# Changes to a minibinder against the EphA8 SAM domain

Target, the SAM domain of mouse ephrin type-A receptor 8: NGDLTVGDWLDSIRMGRYRDHFAAGGYSSLGMVLRMNAQDVRALGITLMGHQKKILGSIQTMRAQ

Starting design, an 80-residue helical minibinder: PSELEEKIKEIVDELYDILNKIQEYAEKLGESLTEMSKDFDKALKLKKTSDDKEELYKYLKKLFKKFEKKYEKLKKKAEQ

Backbone model:
Amino acid sequence: NGDLTVGDWLDSIRMGRYRDHFAAGGYSSLGMVLRMNAQDVRALGITLMGHQKKILGSIQTMRAQ
Amino acid sequence: PSELEEKIKEIVDELYDILNKIQEYAEKLGESLTEMSKDFDKALKLKKTSDDKEELYKYLKKLFKKFEKKYEKLKKKAEQ
Repeated sequence: NGDLTVGDWLDSIRMGRYRDHFAAGGYSSLGMVLRMNAQDVRALGITLMGHQKKILGSIQTMRAQ
Repeated sequence: PSELEEKIKEIVDELYDILNKIQEYAEKLGESLTEMSKDFDKALKLKKTSDDKEELYKYLKKLFKKFEKKYEKLKKKAEQ
């Protein structure tokens, strides 16, 4: 039961629809995701503000742990 | 989780959803979302730091009502 995958993380916050967006951006591990800022999230083509905030908020929470 | 914690989770989910709905109309009308984005960020910060879940829930309900009013106003304007 190794590390949580990017896909598993996205499913946990009900943002699984963005799996391909993260993959296309080259974000293949949570370590890479943890380094993302708001500009990086927008660059994936995630245009809905509520979705951007939910994703970024989850990243910030994971960083604090 | 307690019933109050579940209510908080639900209202937060509704806030994410209504922000997206407002965004759609605001974009059609060319209206800024800056103030609402700031209000939402403040609410998320309070959610992380609040020890008083009753006060948090009241705050979130008040914010949702504010967003609901904004949504209805923009929807009406866009449909004119």

The site centred on the target's loop residues Thr47 and Leu48 and the helix that follows, which carries Met49, Gly50, Lys53 and Lys54. The binder's first and second helices faced this mixture of hydrophobic surface, exposed backbone and positive charge. All structures and binding effects described here were computed, and none was measured. Each candidate was made from the best design so far, called the current lead, and compared with it.

## Candidate 1: Tyr16 to Trp

Tyr16 to Trp amounted to a large downgrade in predicted binding. On the binder's first helix, Tyr16 had rested against the target's Gly50, Lys53 and Lys54. Glycine leaves room for a flat ring to approach a helix, and the larger indole may have fitted that space poorly. The variant could not be placed reliably on the target, so its contacts were unknown.

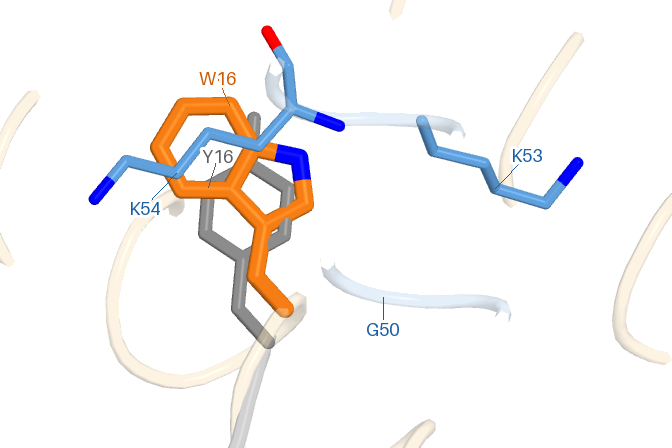
Binder Tyr16 to Trp, with the old side chain in gray, the new one in orange, and target Gly50, Lys53 and Lys54 in blue. Here and below, any dashes link polar atoms that lie close in one sampled model; the description keeps to bonds found in a majority of the models.

## Candidate 2: Leu19 to His

The Leu19 to His variant looked like a much worse binder than the current lead in the prediction. Leu19, also on the first helix, had touched the target's Met49 and Lys53, whereas histidine yielded no dependable complex. A polar ring was probably a poor substitute for leucine beside a methionine.

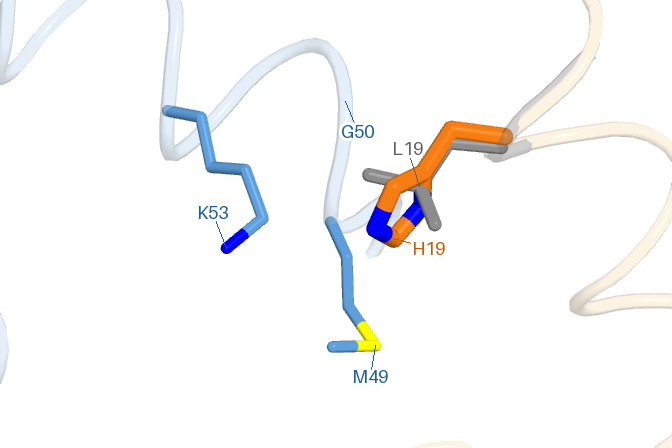
Binder Leu19 to His, with target Met49, Gly50 and Lys53.

## Candidate 3: Ser37 to Lys, Phe40 to Glu and Asp41 to Glu

With Ser37 to Lys, Phe40 to Glu and Asp41 to Glu together, predicted affinity sank far below that of the current lead. The original second-helix residues had converged on the target's Lys53: Ser37 with a hydrogen bond, Phe40 with its ring and Asp41 with a salt bridge. No trustworthy arrangement emerged for the variant. Disrupting the surroundings of that lysine was a plausible cause, but no single change could be blamed.

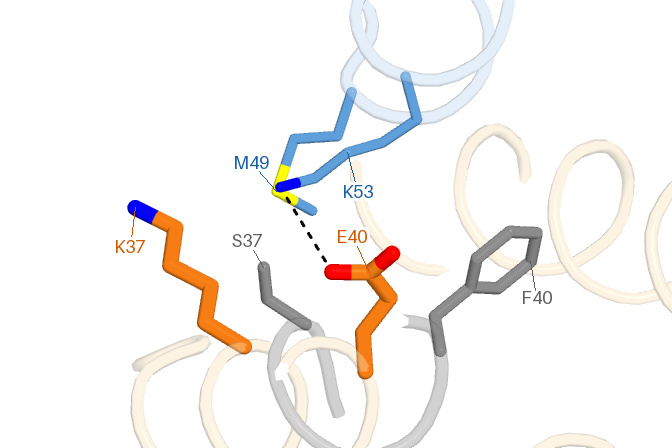
Binder Phe40 to Glu and Ser37 to Lys, with target Met49 and Lys53.

## Candidate 4: Tyr16 to Arg

With Tyr16 to Arg, the binder was predicted to grip the target far less well. The change removed the ring that had lain against target Gly50, Lys53 and Lys54, and left the binding geometry uncertain. Arginine would bring a positive charge toward those lysines, so repulsion may have compounded the loss of packing.

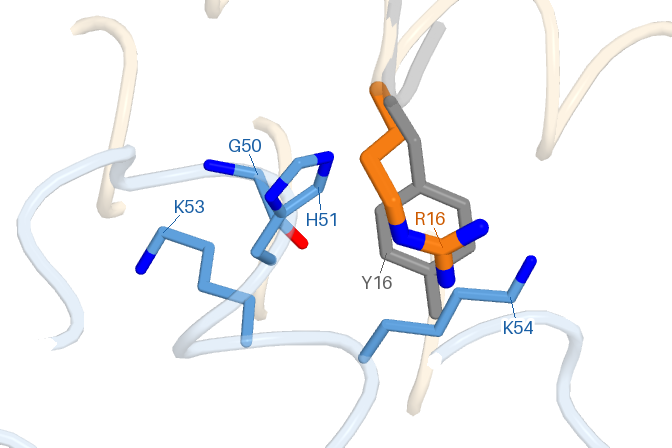
Binder Tyr16 to Arg, laid onto the earlier design's pose, with target Gly50, His51, Lys53 and Lys54.

## Candidate 5: Leu44 to Ile

Leu44 to Ile counted as an upgrade to computed binding. Neither residue at this second-helix position kept a consistent contact with the target, but the binder's Leu19 gained packing against target Gly50. Isoleucine branches closer to the backbone and may have adjusted how the helices sat together. Ile44 was carried forward in the new lead.

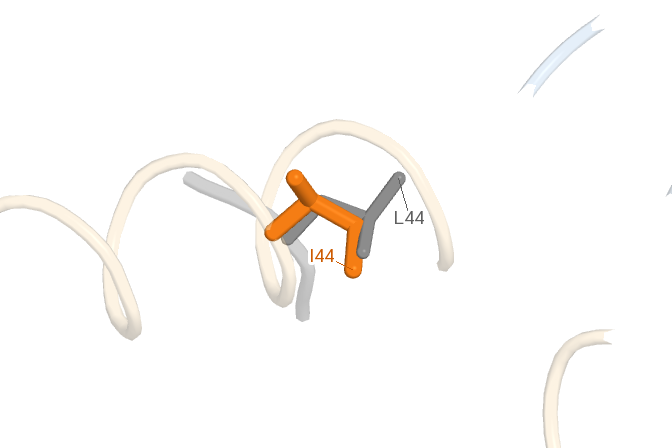
Binder Leu44 to Ile, with no target residue close enough to be drawn.

## Candidate 6: Tyr16 to Trp

On the Ile44 background, the modelled Tyr16 to Trp variant looked like a far poorer binder than the current lead. Tryptophan kept tyrosine's contacts with target Gly50 and Lys54 but lost the one with Lys53. This suggested that the shape of the ring mattered more than extra aromatic surface.

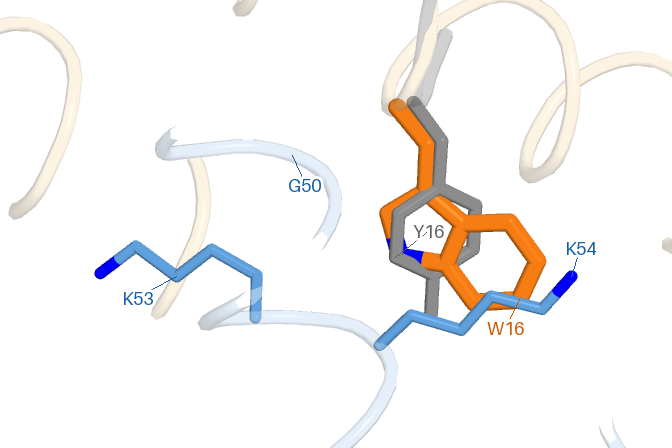
Binder Tyr16 to Trp, with target Gly50, Lys53 and Lys54.

## Candidate 7: Tyr16 to Glu, Leu19 to Ile and Gln23 to Tyr

The expected affinity of the variant combining Tyr16 to Glu, Leu19 to Ile and Gln23 to Tyr fell far below the current lead's. Between them, Tyr16 and Leu19 had covered target Met49, Gly50, Lys53 and Lys54. Gln23, further along the first helix, had hydrogen-bonded to the target backbone at Thr47 and Met49 while touching Leu48 and Met49. The variant had no reliable placement. Both packing and hydrogen bonding may have suffered, but the effects could not be separated.

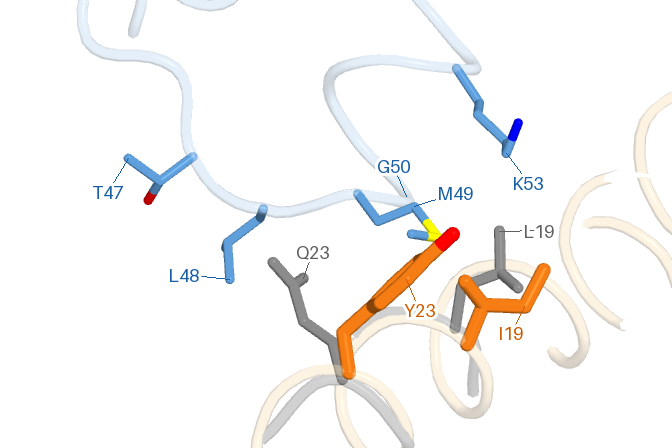
Binder Gln23 to Tyr and Leu19 to Ile, laid onto the earlier design's pose, with target Thr47, Leu48, Met49, Gly50 and Lys53.

## Candidate 8: Lys48 to Ile

With Lys48 to Ile, the binder was computed to hold the target better. Its Lys48, on the second helix, had only grazed the target's Gly57, Gln60 and Thr61, whereas isoleucine settled against Gln60. A compact hydrophobic side chain can pack on the carbon portion of a polar residue, and probably did so here more readily than a flexible, charged lysine. Ile48 joined Ile44 in the current lead.

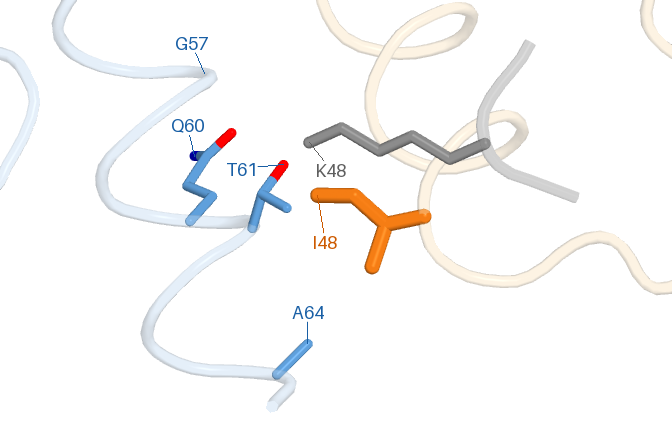
Binder Lys48 to Ile, with target Gly57, Gln60, Thr61 and Ala64.

## Candidate 9: Glu14 to Lys

Glu14 to Lys came out as a roughly neutral change for predicted binding. This position on the binder's first helix had no lasting contact with the target in either form, which probably explained why reversing its charge mattered so little. The current lead kept Glu14.

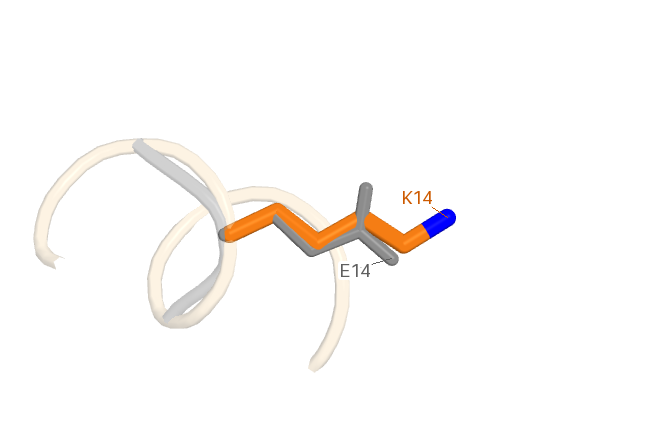
Binder Glu14 to Lys, with no target residue near enough to be shown.

## Candidate 10: Asn20 to Ile

The Asn20 to Ile variant appeared, as modelled, to be a much weaker binder than the current lead. From the first helix, Asn20 had touched target Leu48 and hydrogen-bonded to the backbone of Met49 and Gly50. Backbone groups at the start of a helix often need outside partners, a role that isoleucine's side chain cannot fill. That may be why no convincing complex was found.

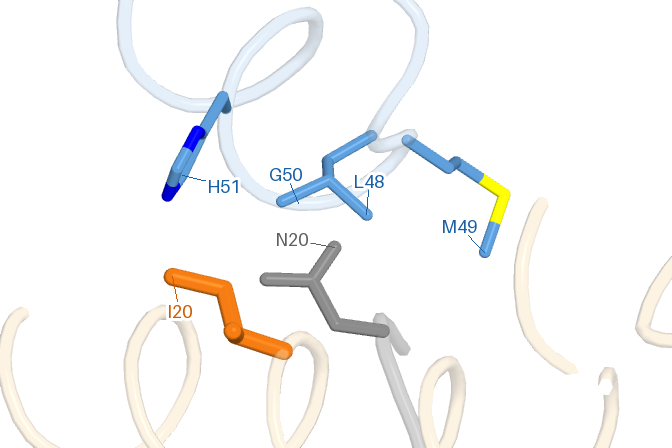
Binder Asn20 to Ile, with target Leu48, Met49, Gly50 and His51.

## Candidate 11: Tyr16 to Trp

With Ile44 and Ile48 in place, the Tyr16 to Trp variant's predicted affinity dropped below the current lead's. Both rings lay against target Lys53 and Lys54, so the contacts did not explain the difference. The penalty was less severe than before, but tryptophan had now trailed tyrosine on three backgrounds.

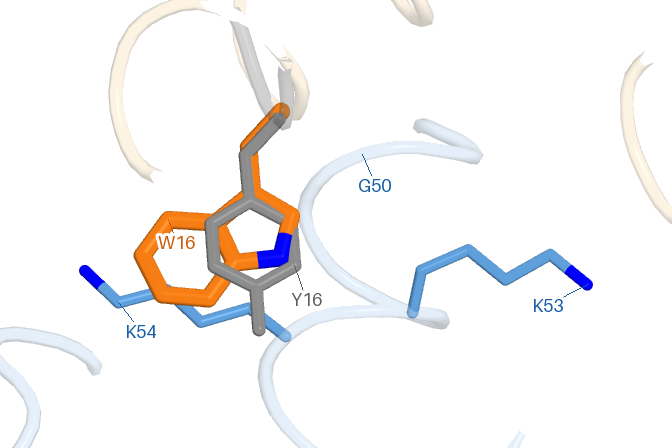
Binder Tyr16 to Trp, beside target Gly50, Lys53 and Lys54.

## Candidate 12: Asn20 to Gln

With Asn20 to Gln, the binder's modelled grip on the target was far weaker. Asparagine's hydrogen bonds to the backbone of target Met49 and Gly50 gave way to an unresolved interface. Glutamine keeps the amide but extends it by one carbon. Taken with the isoleucine result, this suggested that the position needed both a polar group and a particular reach.

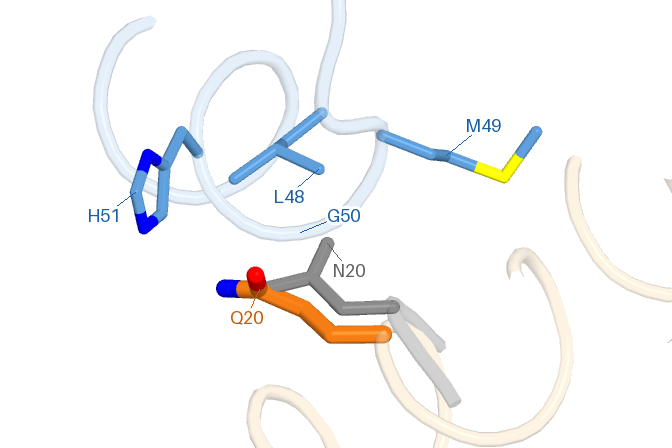
Binder Asn20 to Gln, with target Leu48, Met49, Gly50 and His51.

## Candidate 13: Leu33 to Trp

Leu33 to Trp represented a steep downgrade in expected binding. Leu33, in the loop between the binder's first two helices, had leaned on target Met49. The variant could not be positioned with confidence, perhaps because a rigid indole was too bulky for the space that leucine occupied.

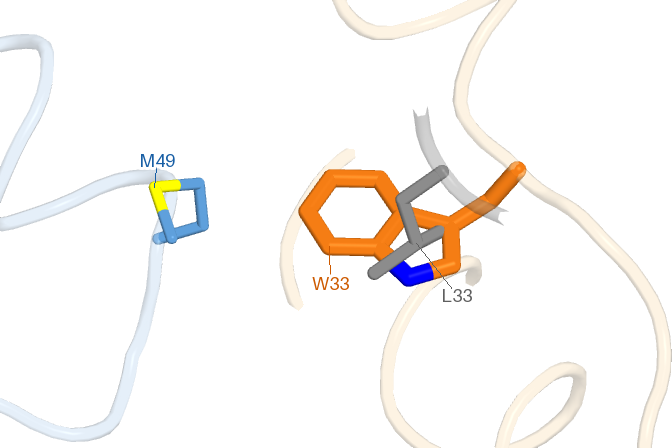
Binder Leu33 to Trp, with target Met49.

## Candidate 14: Ser37 to Arg

In the prediction, the Ser37 to Arg variant looked like a far worse binder than the current lead. Serine's hydrogen bond to target Lys53 disappeared. Arginine reached target Met49 but also came close to the like charge of target Arg42. The lost bond and the repulsion probably outweighed the new packing.

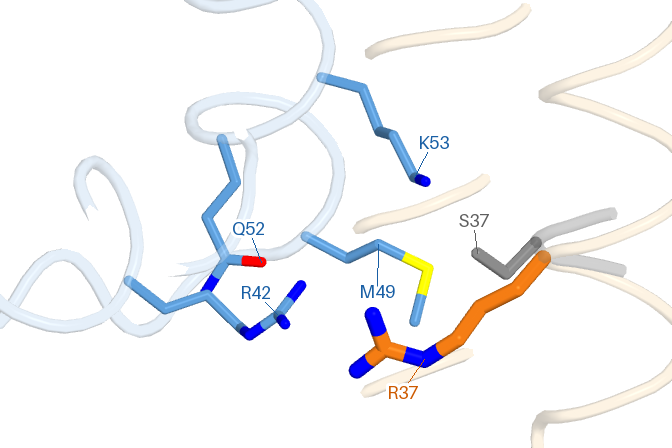
Binder Ser37 to Arg, with target Arg42, Met49, Gln52 and Lys53.

## Candidate 15: Phe40 to Tyr

The Phe40 to Tyr variant's computed affinity fell below that of the current lead. Either ring lay against target Lys53, but in the variant the binder's Tyr16 lost its own contact with that lysine. The added hydroxyl may have disturbed the way the two helices shared it, an example of a change costing a contact elsewhere while keeping its own.

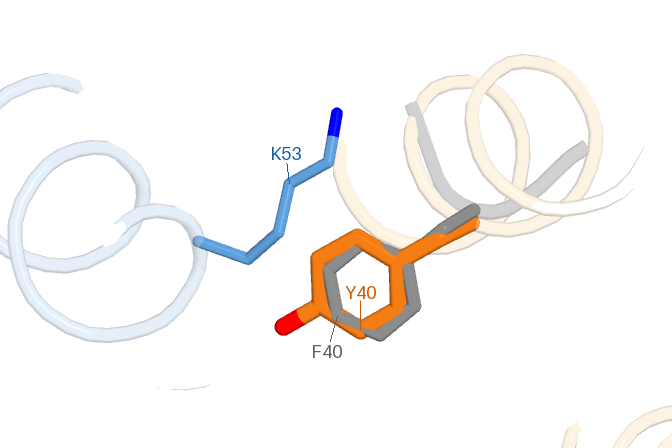
Binder Phe40 to Tyr, with target Lys53.

## Candidate 16: Leu19 to Arg

With Leu19 to Arg, the binder was expected to hold the target much more weakly. Leucine had nestled against target Met49, Gly50 and Lys53, while arginine gave no credible bound arrangement. As with histidine, a polar side chain seemed ill-suited to this patch, and a positive charge near Lys53 may have added to the cost.

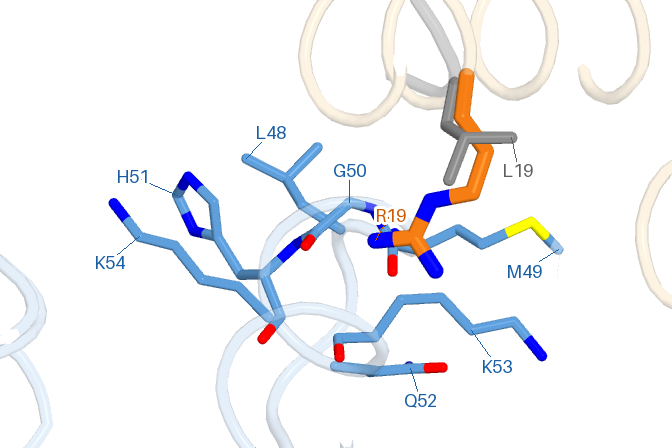
Binder Leu19 to Arg, laid onto the earlier design's pose, with target residues Leu48 through Lys54.

## Candidate 17: Leu33 to Phe

Leu33 to Phe was a large downgrade to modelled binding. Phenylalanine still met target Met49, but the binder's Leu19 no longer reached target Gly50. Together with the tryptophan result, this hinted that an aromatic ring at this loop position kept the binder from seating closely.

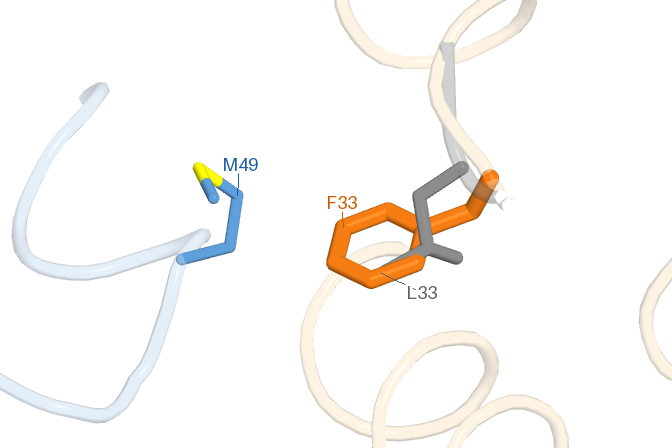
Binder Leu33 to Phe, with target Met49.

## Candidate 18: Val12 to Met, Asp13 to Glu and Phe64 to Tyr

The variant carrying Val12 to Met, Asp13 to Glu and Phe64 to Tyr looked like a better binder than the current lead in the prediction. The binder's Asp13 had paired with target Arg14 in the starting design but had no stable partner by this stage. The longer Glu13 formed a salt bridge with target Lys54. Binder positions 12, on the first helix, and 64, on the third, made no persistent target contact before or after.

Elsewhere, binder Ser37 gained a backbone hydrogen bond with target Lys53, while Leu19 lost its packing on that residue. The salt bridge was a plausible contributor, but none of the changes was tested alone. All three were carried forward.

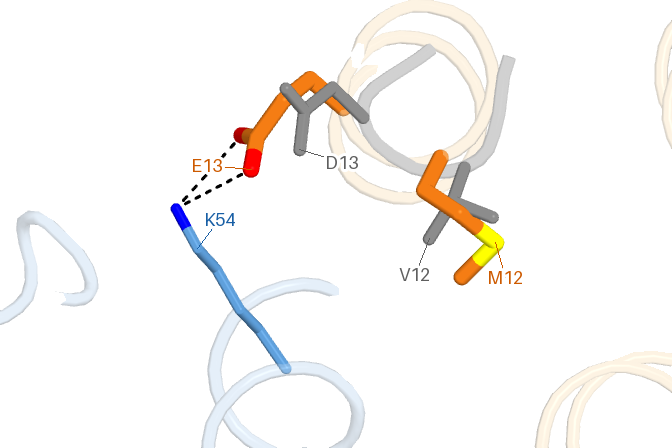
Binder Asp13 to Glu and Val12 to Met, with target Lys54.

## The final design

Best design overall: PSELEEKIKEIMEELYDILNKIQEYAEKLGESLTEMSKDFDKAIKLKITSDDKEELYKYLKKLYKKFEKKYEKLKKKAEQ

Candidate 18 differed from the start by Val12 to Met, Asp13 to Glu, Leu44 to Ile, Lys48 to Ile and Phe64 to Tyr. Its predicted binding was far better than the starting design's, and its interface was modelled with confidence. In this complex, binder Ile44 rested on target Gly57, and binder Ile48 on target Gln60 and Thr61.

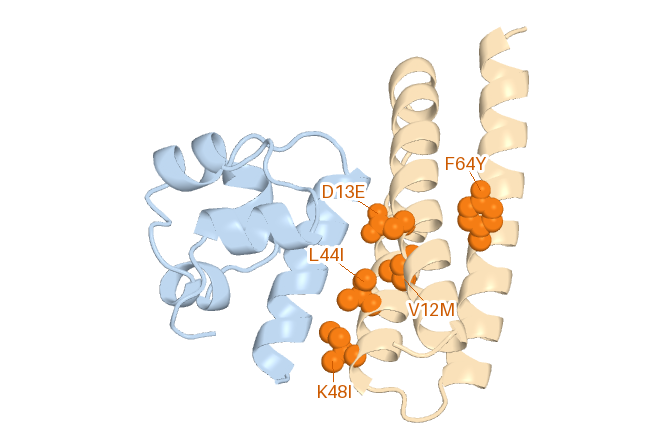
The whole final complex, with the target in pale blue, the binder in pale orange and the side chains that differ from the start as orange spheres.

## What this target wants from a binder

The predictions favored a closely fitted centre around the target's Met49, Gly50 and Lys53. On the binder, that meant tyrosine at position 16 and leucines at 19 and 33 for packing, with the short amide of Asn20 meeting the target backbone. Gln23 also bonded to that backbone, while Ser37, Phe40 and Asp41 offered target Lys53 a small hydroxyl, a nonpolar ring and a negative charge. The case for Gln23 and Asp41 rested mainly on their contacts, since neither was changed alone.

The predicted gains came from changes around that centre. Isoleucine was favored at binder positions 44 and 48, along the target helix from Gly57 to Thr61. Glutamate at 13, within reach of target Lys54, was favored as part of a combined change.

The predictions argued against larger rings at binder positions 16 and 33, polar replacements at 19, a longer or nonpolar side chain at 20, and an added hydroxyl at 40. They also disfavored arginine at 16, 19 and 37, where the binder faced a target surface that already carried positive charge.